# Shaping a minibinder for a Bacillales N-acetyltransferase

A cysteine on one strand of the target, an N-acetyltransferase from Bacillales, offers its backbone for hydrogen bonding in a site rich in aromatic and acidic residues. The binder has 84 residues, with an N-terminal loop and two helices.

Target: MEIKIIPPQDVKEISIYLEKMNTKSSSHIGFCGEQNEEIYDSLMNDFSDLELGDSFLVVYDQSNIVGAIGLDIDLDGEYADIWGPFVTDDNIDVAQALWNKAILKIPQEVKSCSFFINKDNLFVKEFVMQNNAQYSGTDLVLHITRSIFTKEAITTSEKIDKEYYDSFVSLHDEIFPKTYFNSHSILNRLNSRNDLLIIKGNESKIKGYVYIEAKPEHKEGNIEYIAVSTEFRGQGVGKMLIIGALKKLFSYPSIDEITICVSCENEAAINLYKSVGFKEKYVLDSYDLTVNN

Starting binder: RRNFQGSMKAWKIFRKMEHVEGVMERVAREREEVEGALEAIERYGFAPPFRVERLKERLQELEEAYPRLERKLKELEEELEELQ

All structures and effects on binding come from computation, not experiment. Each set of changes is made to the working design, the best binder so far.

## The helices and the N-terminal loop

Problem: What does K16H/L69E/L80Y do? On helix 1, Lys16 grazes target Asp74 and Tyr79. On helix 2, Leu69 rests against target Asp76, and Leu80 against target Tyr180.

Solution: It is predicted to impair binding severely, and no reliable pose emerges. Glutamate may repel target Asp76, but the three effects cannot be separated.

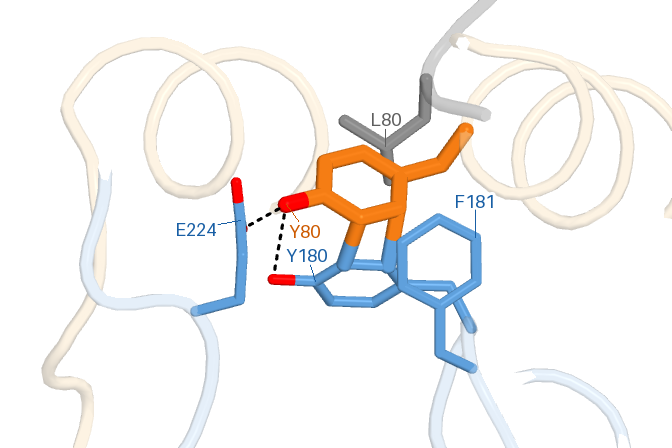
L80Y beside target Tyr180, Phe181 and Glu224, with the old side chain gray, the new one orange and target residues blue. Here and below, any dashes link polar atoms that lie close in one sampled model; the text counts only contacts that most of the models share.

Problem: Binder Phe14 and Leu80 both lean on target Tyr180. How does F14R/L80I fare?

Solution: Predicted binding is about unchanged, so the starting design stays. Ile80 retains the contact while Arg14 only brushes the target, suggesting that the ring at position 14 is dispensable, although new backbone bonds to target Ser263 may compensate.

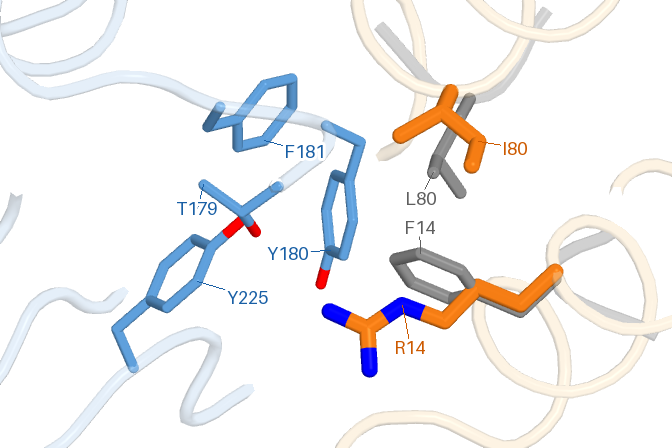
F14R/L80I with target Thr179, Tyr180 and Phe181.

Problem: What follows from Q5Y/W11R/E77Y? Gln5, in the loop, meets target Ile260, Val262 and Tyr273. Trp11 lies against target Phe31, Phe116 and Cys261, while Glu77 has no steady partner.

Solution: It is predicted to improve binding and becomes the working design. Tyr5 pairs backbones with target Cys261, Arg11 forms a salt bridge with target Asp139, and Tyr77 lies against target Tyr180, hydrogen-bonding to its backbone. Charge pairing and aromatic packing may both contribute.

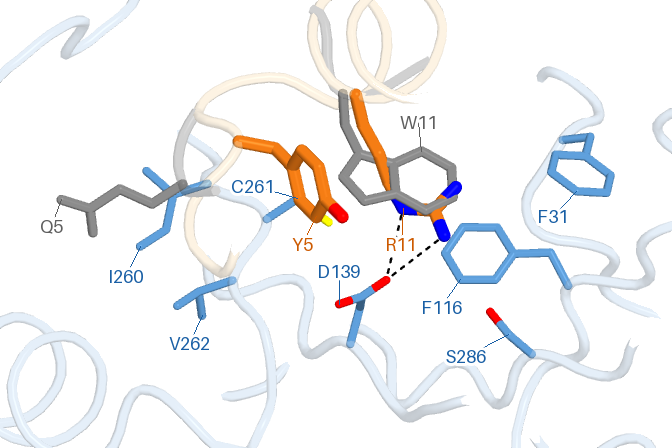
Q5Y/W11R with target Phe116, Asp139 and Cys261.

Problem: Binder Phe4 now nestles against target Ile260, Val262 and Tyr273. Arg26 pairs with target Glu78, and Leu69 touches target Asp76. What does F4N/R26H/L69K bring?

Solution: It comes out far behind in the prediction. The pose shifts, Asn4 makes little contact and His26 has no lasting partner. Losing the ring and that charge pair plausibly outweighs Lys69's new salt bridge to target Asp76.

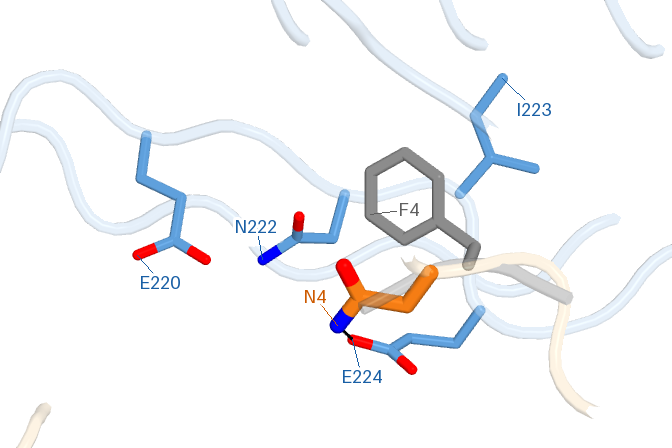
F4N near target Ile223 and Glu224, with the old binder superimposed on the new pose.

Problem: How does Y5G/R11W/L83M compare? Tyr5 engages target Cys261, Arg11 meets target Phe116 and Asp139, and Leu83's backbone bonds to target Lys215.

Solution: The changes are predicted to diminish binding. Met83 keeps the backbone bond, but Gly5 only skims the target's strand and Trp11 cannot form a salt bridge. Either a more flexible loop or the missing charge could be responsible.

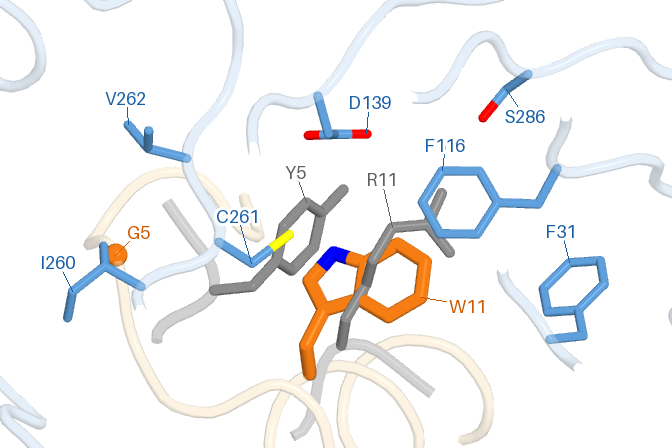
Y5G/R11W with target Phe116, Asp139 and Cys261.

Problem: Binder His19 touches target Gly77 and Tyr79, Glu53 has no steady contact, and Tyr77 holds target Tyr180. What happens with H19R/E53R/Y77E?

Solution: This design falls far behind in the prediction, with no dependable pose. Removing Tyr77's packing is one possible cause, though no change is isolated.

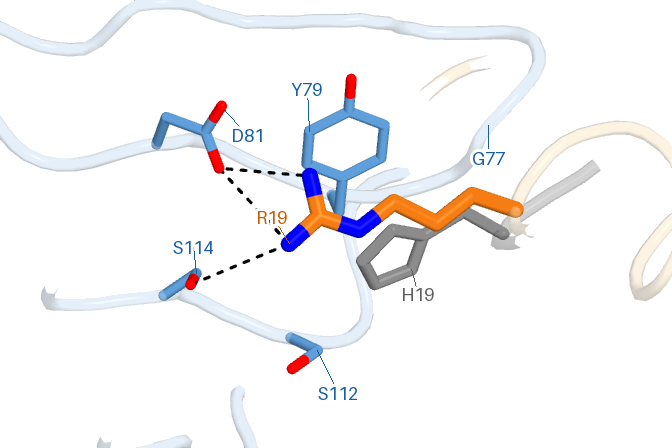
H19R with target Gly77, Tyr79 and Asp81.

## The C-terminal end and its partners

Problem: What is the effect of R26H/L80Y, given that Arg26 pairs with target Glu78 and Leu80 rests on target Tyr180?

Solution: The pair is predicted to impair binding. Tyr80 hydrogen-bonds to target Glu213 and Glu224, but position 26 loses its salt bridge. The pose also moves, and the binder's loop releases target Ser263. New bonds at one end may cost contacts at the other.

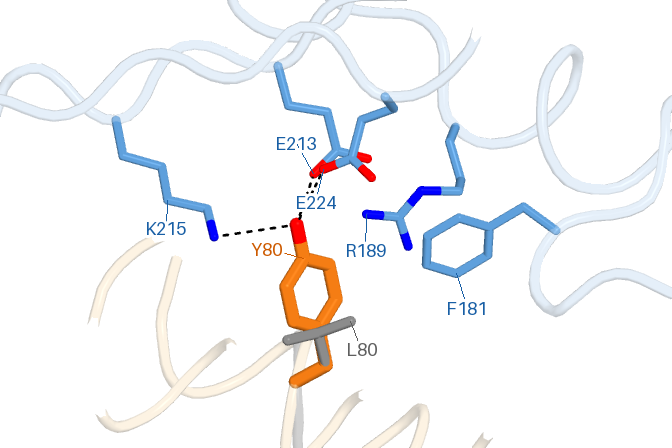
L80Y near target Phe181, Glu213 and Glu224, with the old binder superimposed on the new pose.

Problem: Binder Lys16 lightly touches target Asp74 and Tyr79, while the terminal Gln84 meets target Phe181 and hydrogen-bonds to target Glu224. How does K16L/Q84L fare?

Solution: It is predicted to diminish binding sharply, and the binder cannot be placed reliably. Both leucines replace polar groups near acidic residues, probably a poor match.

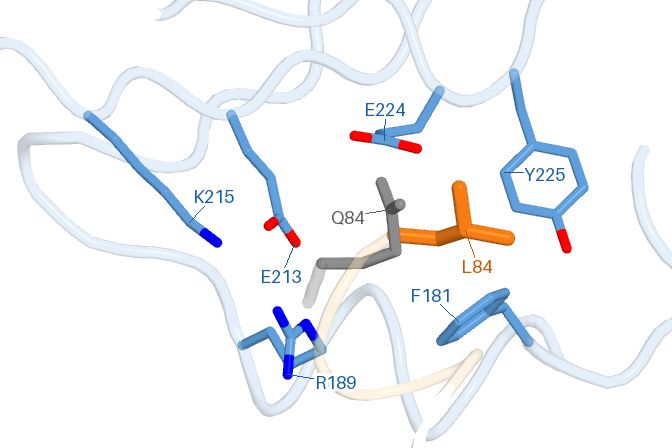
Q84L near target Phe181 and Glu224, with the variant superimposed on the earlier pose.

## The middle of helix 1

Problem: What does R1K/R15M/H19R do? Arg1 has no steady contact, Arg15 bonds to target Asp81 and Ser114, and His19 rests on target Gly77 and Tyr79.

Solution: It is predicted to boost binding and is carried forward. Arg19 takes over the bonds to target Asp81 and Ser114, while Met15 settles against target Phe31. H19R earlier appeared in a design that fell behind with Arg15 still present. Perhaps this spot suits just one arginine, though the accompanying changes also differed.

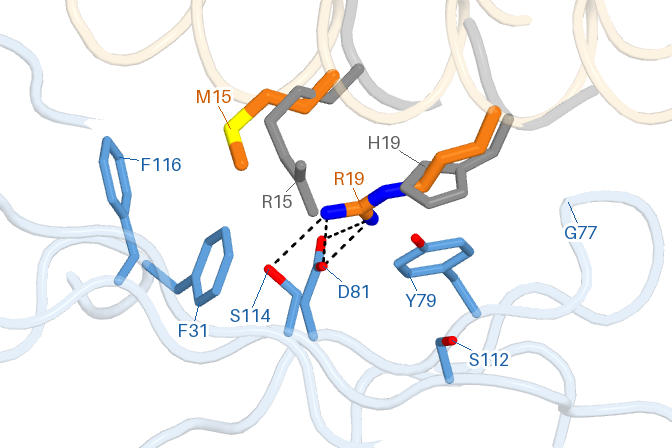
R15M/H19R with target Phe31, Asp81 and Ser114.

Problem: Binder Phe4 now only grazes target Asn266, Lys16 pairs with target Asp72, and Gln84's contacts include a hydrogen bond to target Glu224. What follows from F4N/K16N/Q84N?

Solution: The design comes out behind in the prediction. Asn4 makes only faint contact, Asn16 trades the salt bridge for a hydrogen bond to target Tyr79, and the shorter Asn84 misses target Glu224. Lost charge and reach are plausible causes.

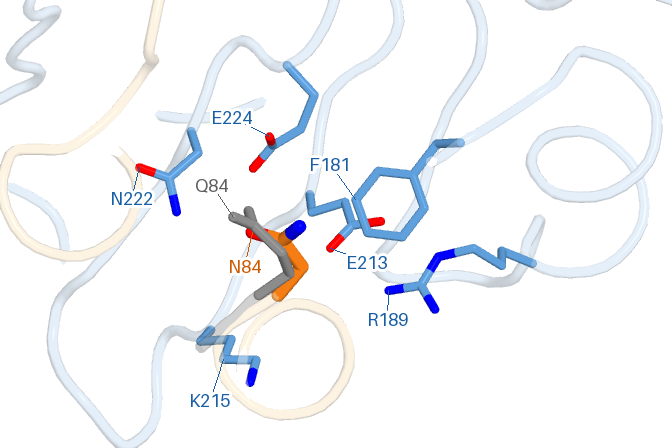
Q84N with target Phe181, Glu213 and Glu224.

Problem: How does K12I/K72R compare? Lys12 lies against target Phe31 and bonds to the backbone of target Gly30 and Phe31. Lys72 pairs with target Asp74 and touches target Asp76.

Solution: It comes out ahead in the prediction and becomes the working design. Ile12 keeps the packing without the hydrogen bonds, and Arg72 retains both partners. A nonpolar side chain may suit target Phe31 better, but the binder's loop also regains contacts with target Ser263 and Ile260, so the cause is uncertain.

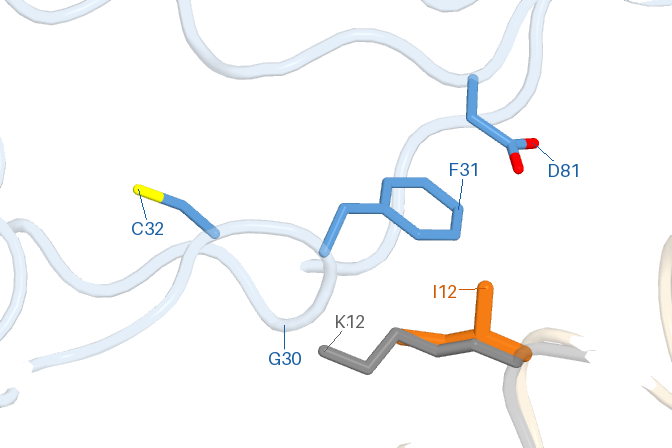
K12I with target Gly30 and Phe31.

## The chain ends and the acidic patches

Problem: Binder Asn3 bonds to target Ser263 and Asn266, Phe14 leans on target Tyr180, and Gln84 meets target Phe181, Lys215 and Glu224. What does N3S/F14I/Q84R bring?

Solution: It comes out roughly level in the prediction and is not kept. Ser3 preserves the loop's bonds, Ile14 loses contact, and Arg84 adds a salt bridge to target Glu224. Gain and loss may cancel, or both may be small.

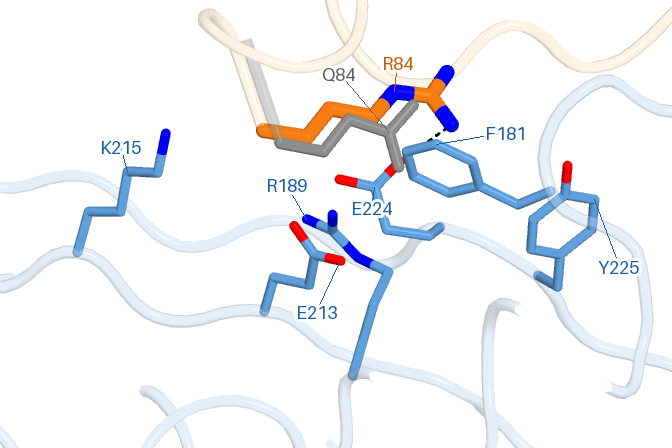
Q84R with target Phe181, Lys215 and Glu224.

Problem: What happens with K1G/R19E/V23L? Lys1 has no steady partner, Arg19 bonds to target Asp81 and Ser114, and Val23 sits against target Gly77 and Glu78.

Solution: These changes are predicted to impair binding greatly, leaving no trustworthy pose. Repulsion between Glu19 and target Asp81 is a likely reason, though the larger Leu23 could contribute.

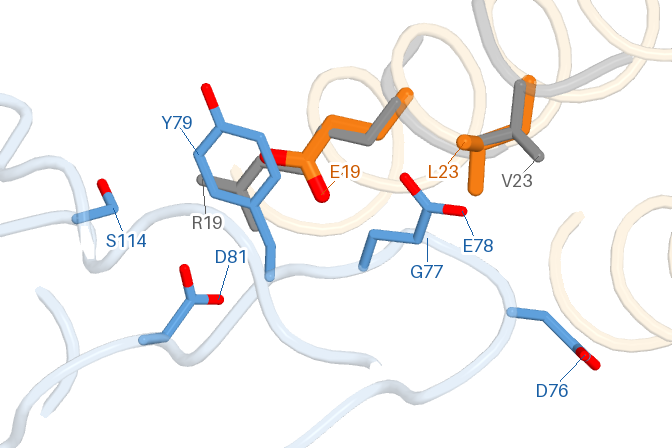
R19E/V23L near target Gly77, Glu78 and Asp81, with the variant superimposed on the earlier pose.

Problem: Binder Arg11 pairs with target Asp139, Val23 touches target Gly77 and Glu78, and Gln84 rests on target Phe181 and Glu224. How does R11K/V23I/Q84E fare?

Solution: It is predicted to diminish binding. Lys11 keeps the salt bridge and Ile23 the packing, so suspicion falls on Glu84, whose negative charge lies near target Glu213 and Glu224. Binder Asn3 also loses its contacts.

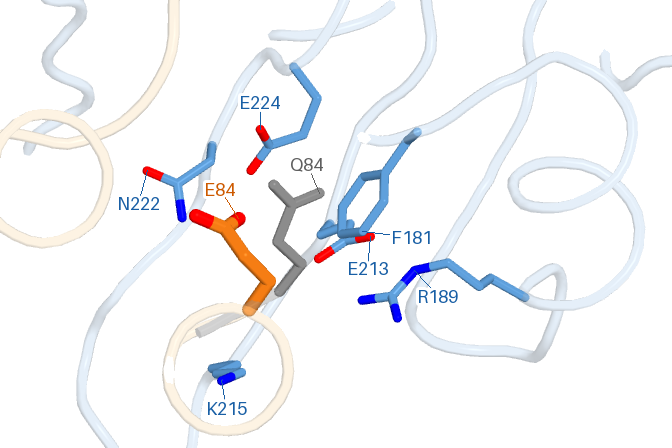
Q84E with target Phe181, Glu213 and Glu224.

## The whole interface

The best design carries R1K/Q5Y/W11R/K12I/R15M/H19R/K72R/E77Y. It comes out far ahead of the start in the prediction, with a confidently modelled interface.

Final binder: KRNFYGSMKARIIFMKMERVEGVMERVAREREEVEGALEAIERYGFAPPFRVERLKERLQELEEAYPRLERRLKELYEELEELQ

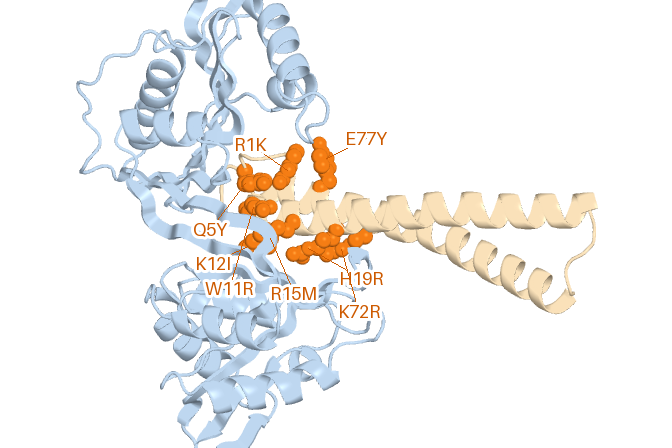
The final complex, with the target pale blue, the binder pale orange and side chains that differ from the start as orange spheres.

Because changes always came in groups, preferences at single positions are inferences. The predictions favor a binder loop whose positions 3, 5 and 6 pair backbones with target Ser263 and Cys261, supported by aromatic rings at 4 and 5. They favor nonpolar side chains at 8, 12 and 15 around target Phe31 and Phe116, and a tyrosine at 77 with leucine or isoleucine at 80 against target Tyr180.

Positive charges are favored at binder positions 11, 16, 19, 26, 68 and 72, facing target Asp139, Asp72, Asp81, Glu78, Asp76 and Asp74 respectively. Position 84 suits a long hydrogen-bond donor such as glutamine or arginine. The predictions argue against acidic residues at 19, 69 or 84, a bulky tyrosine at 80, and stripping the rings from the loop.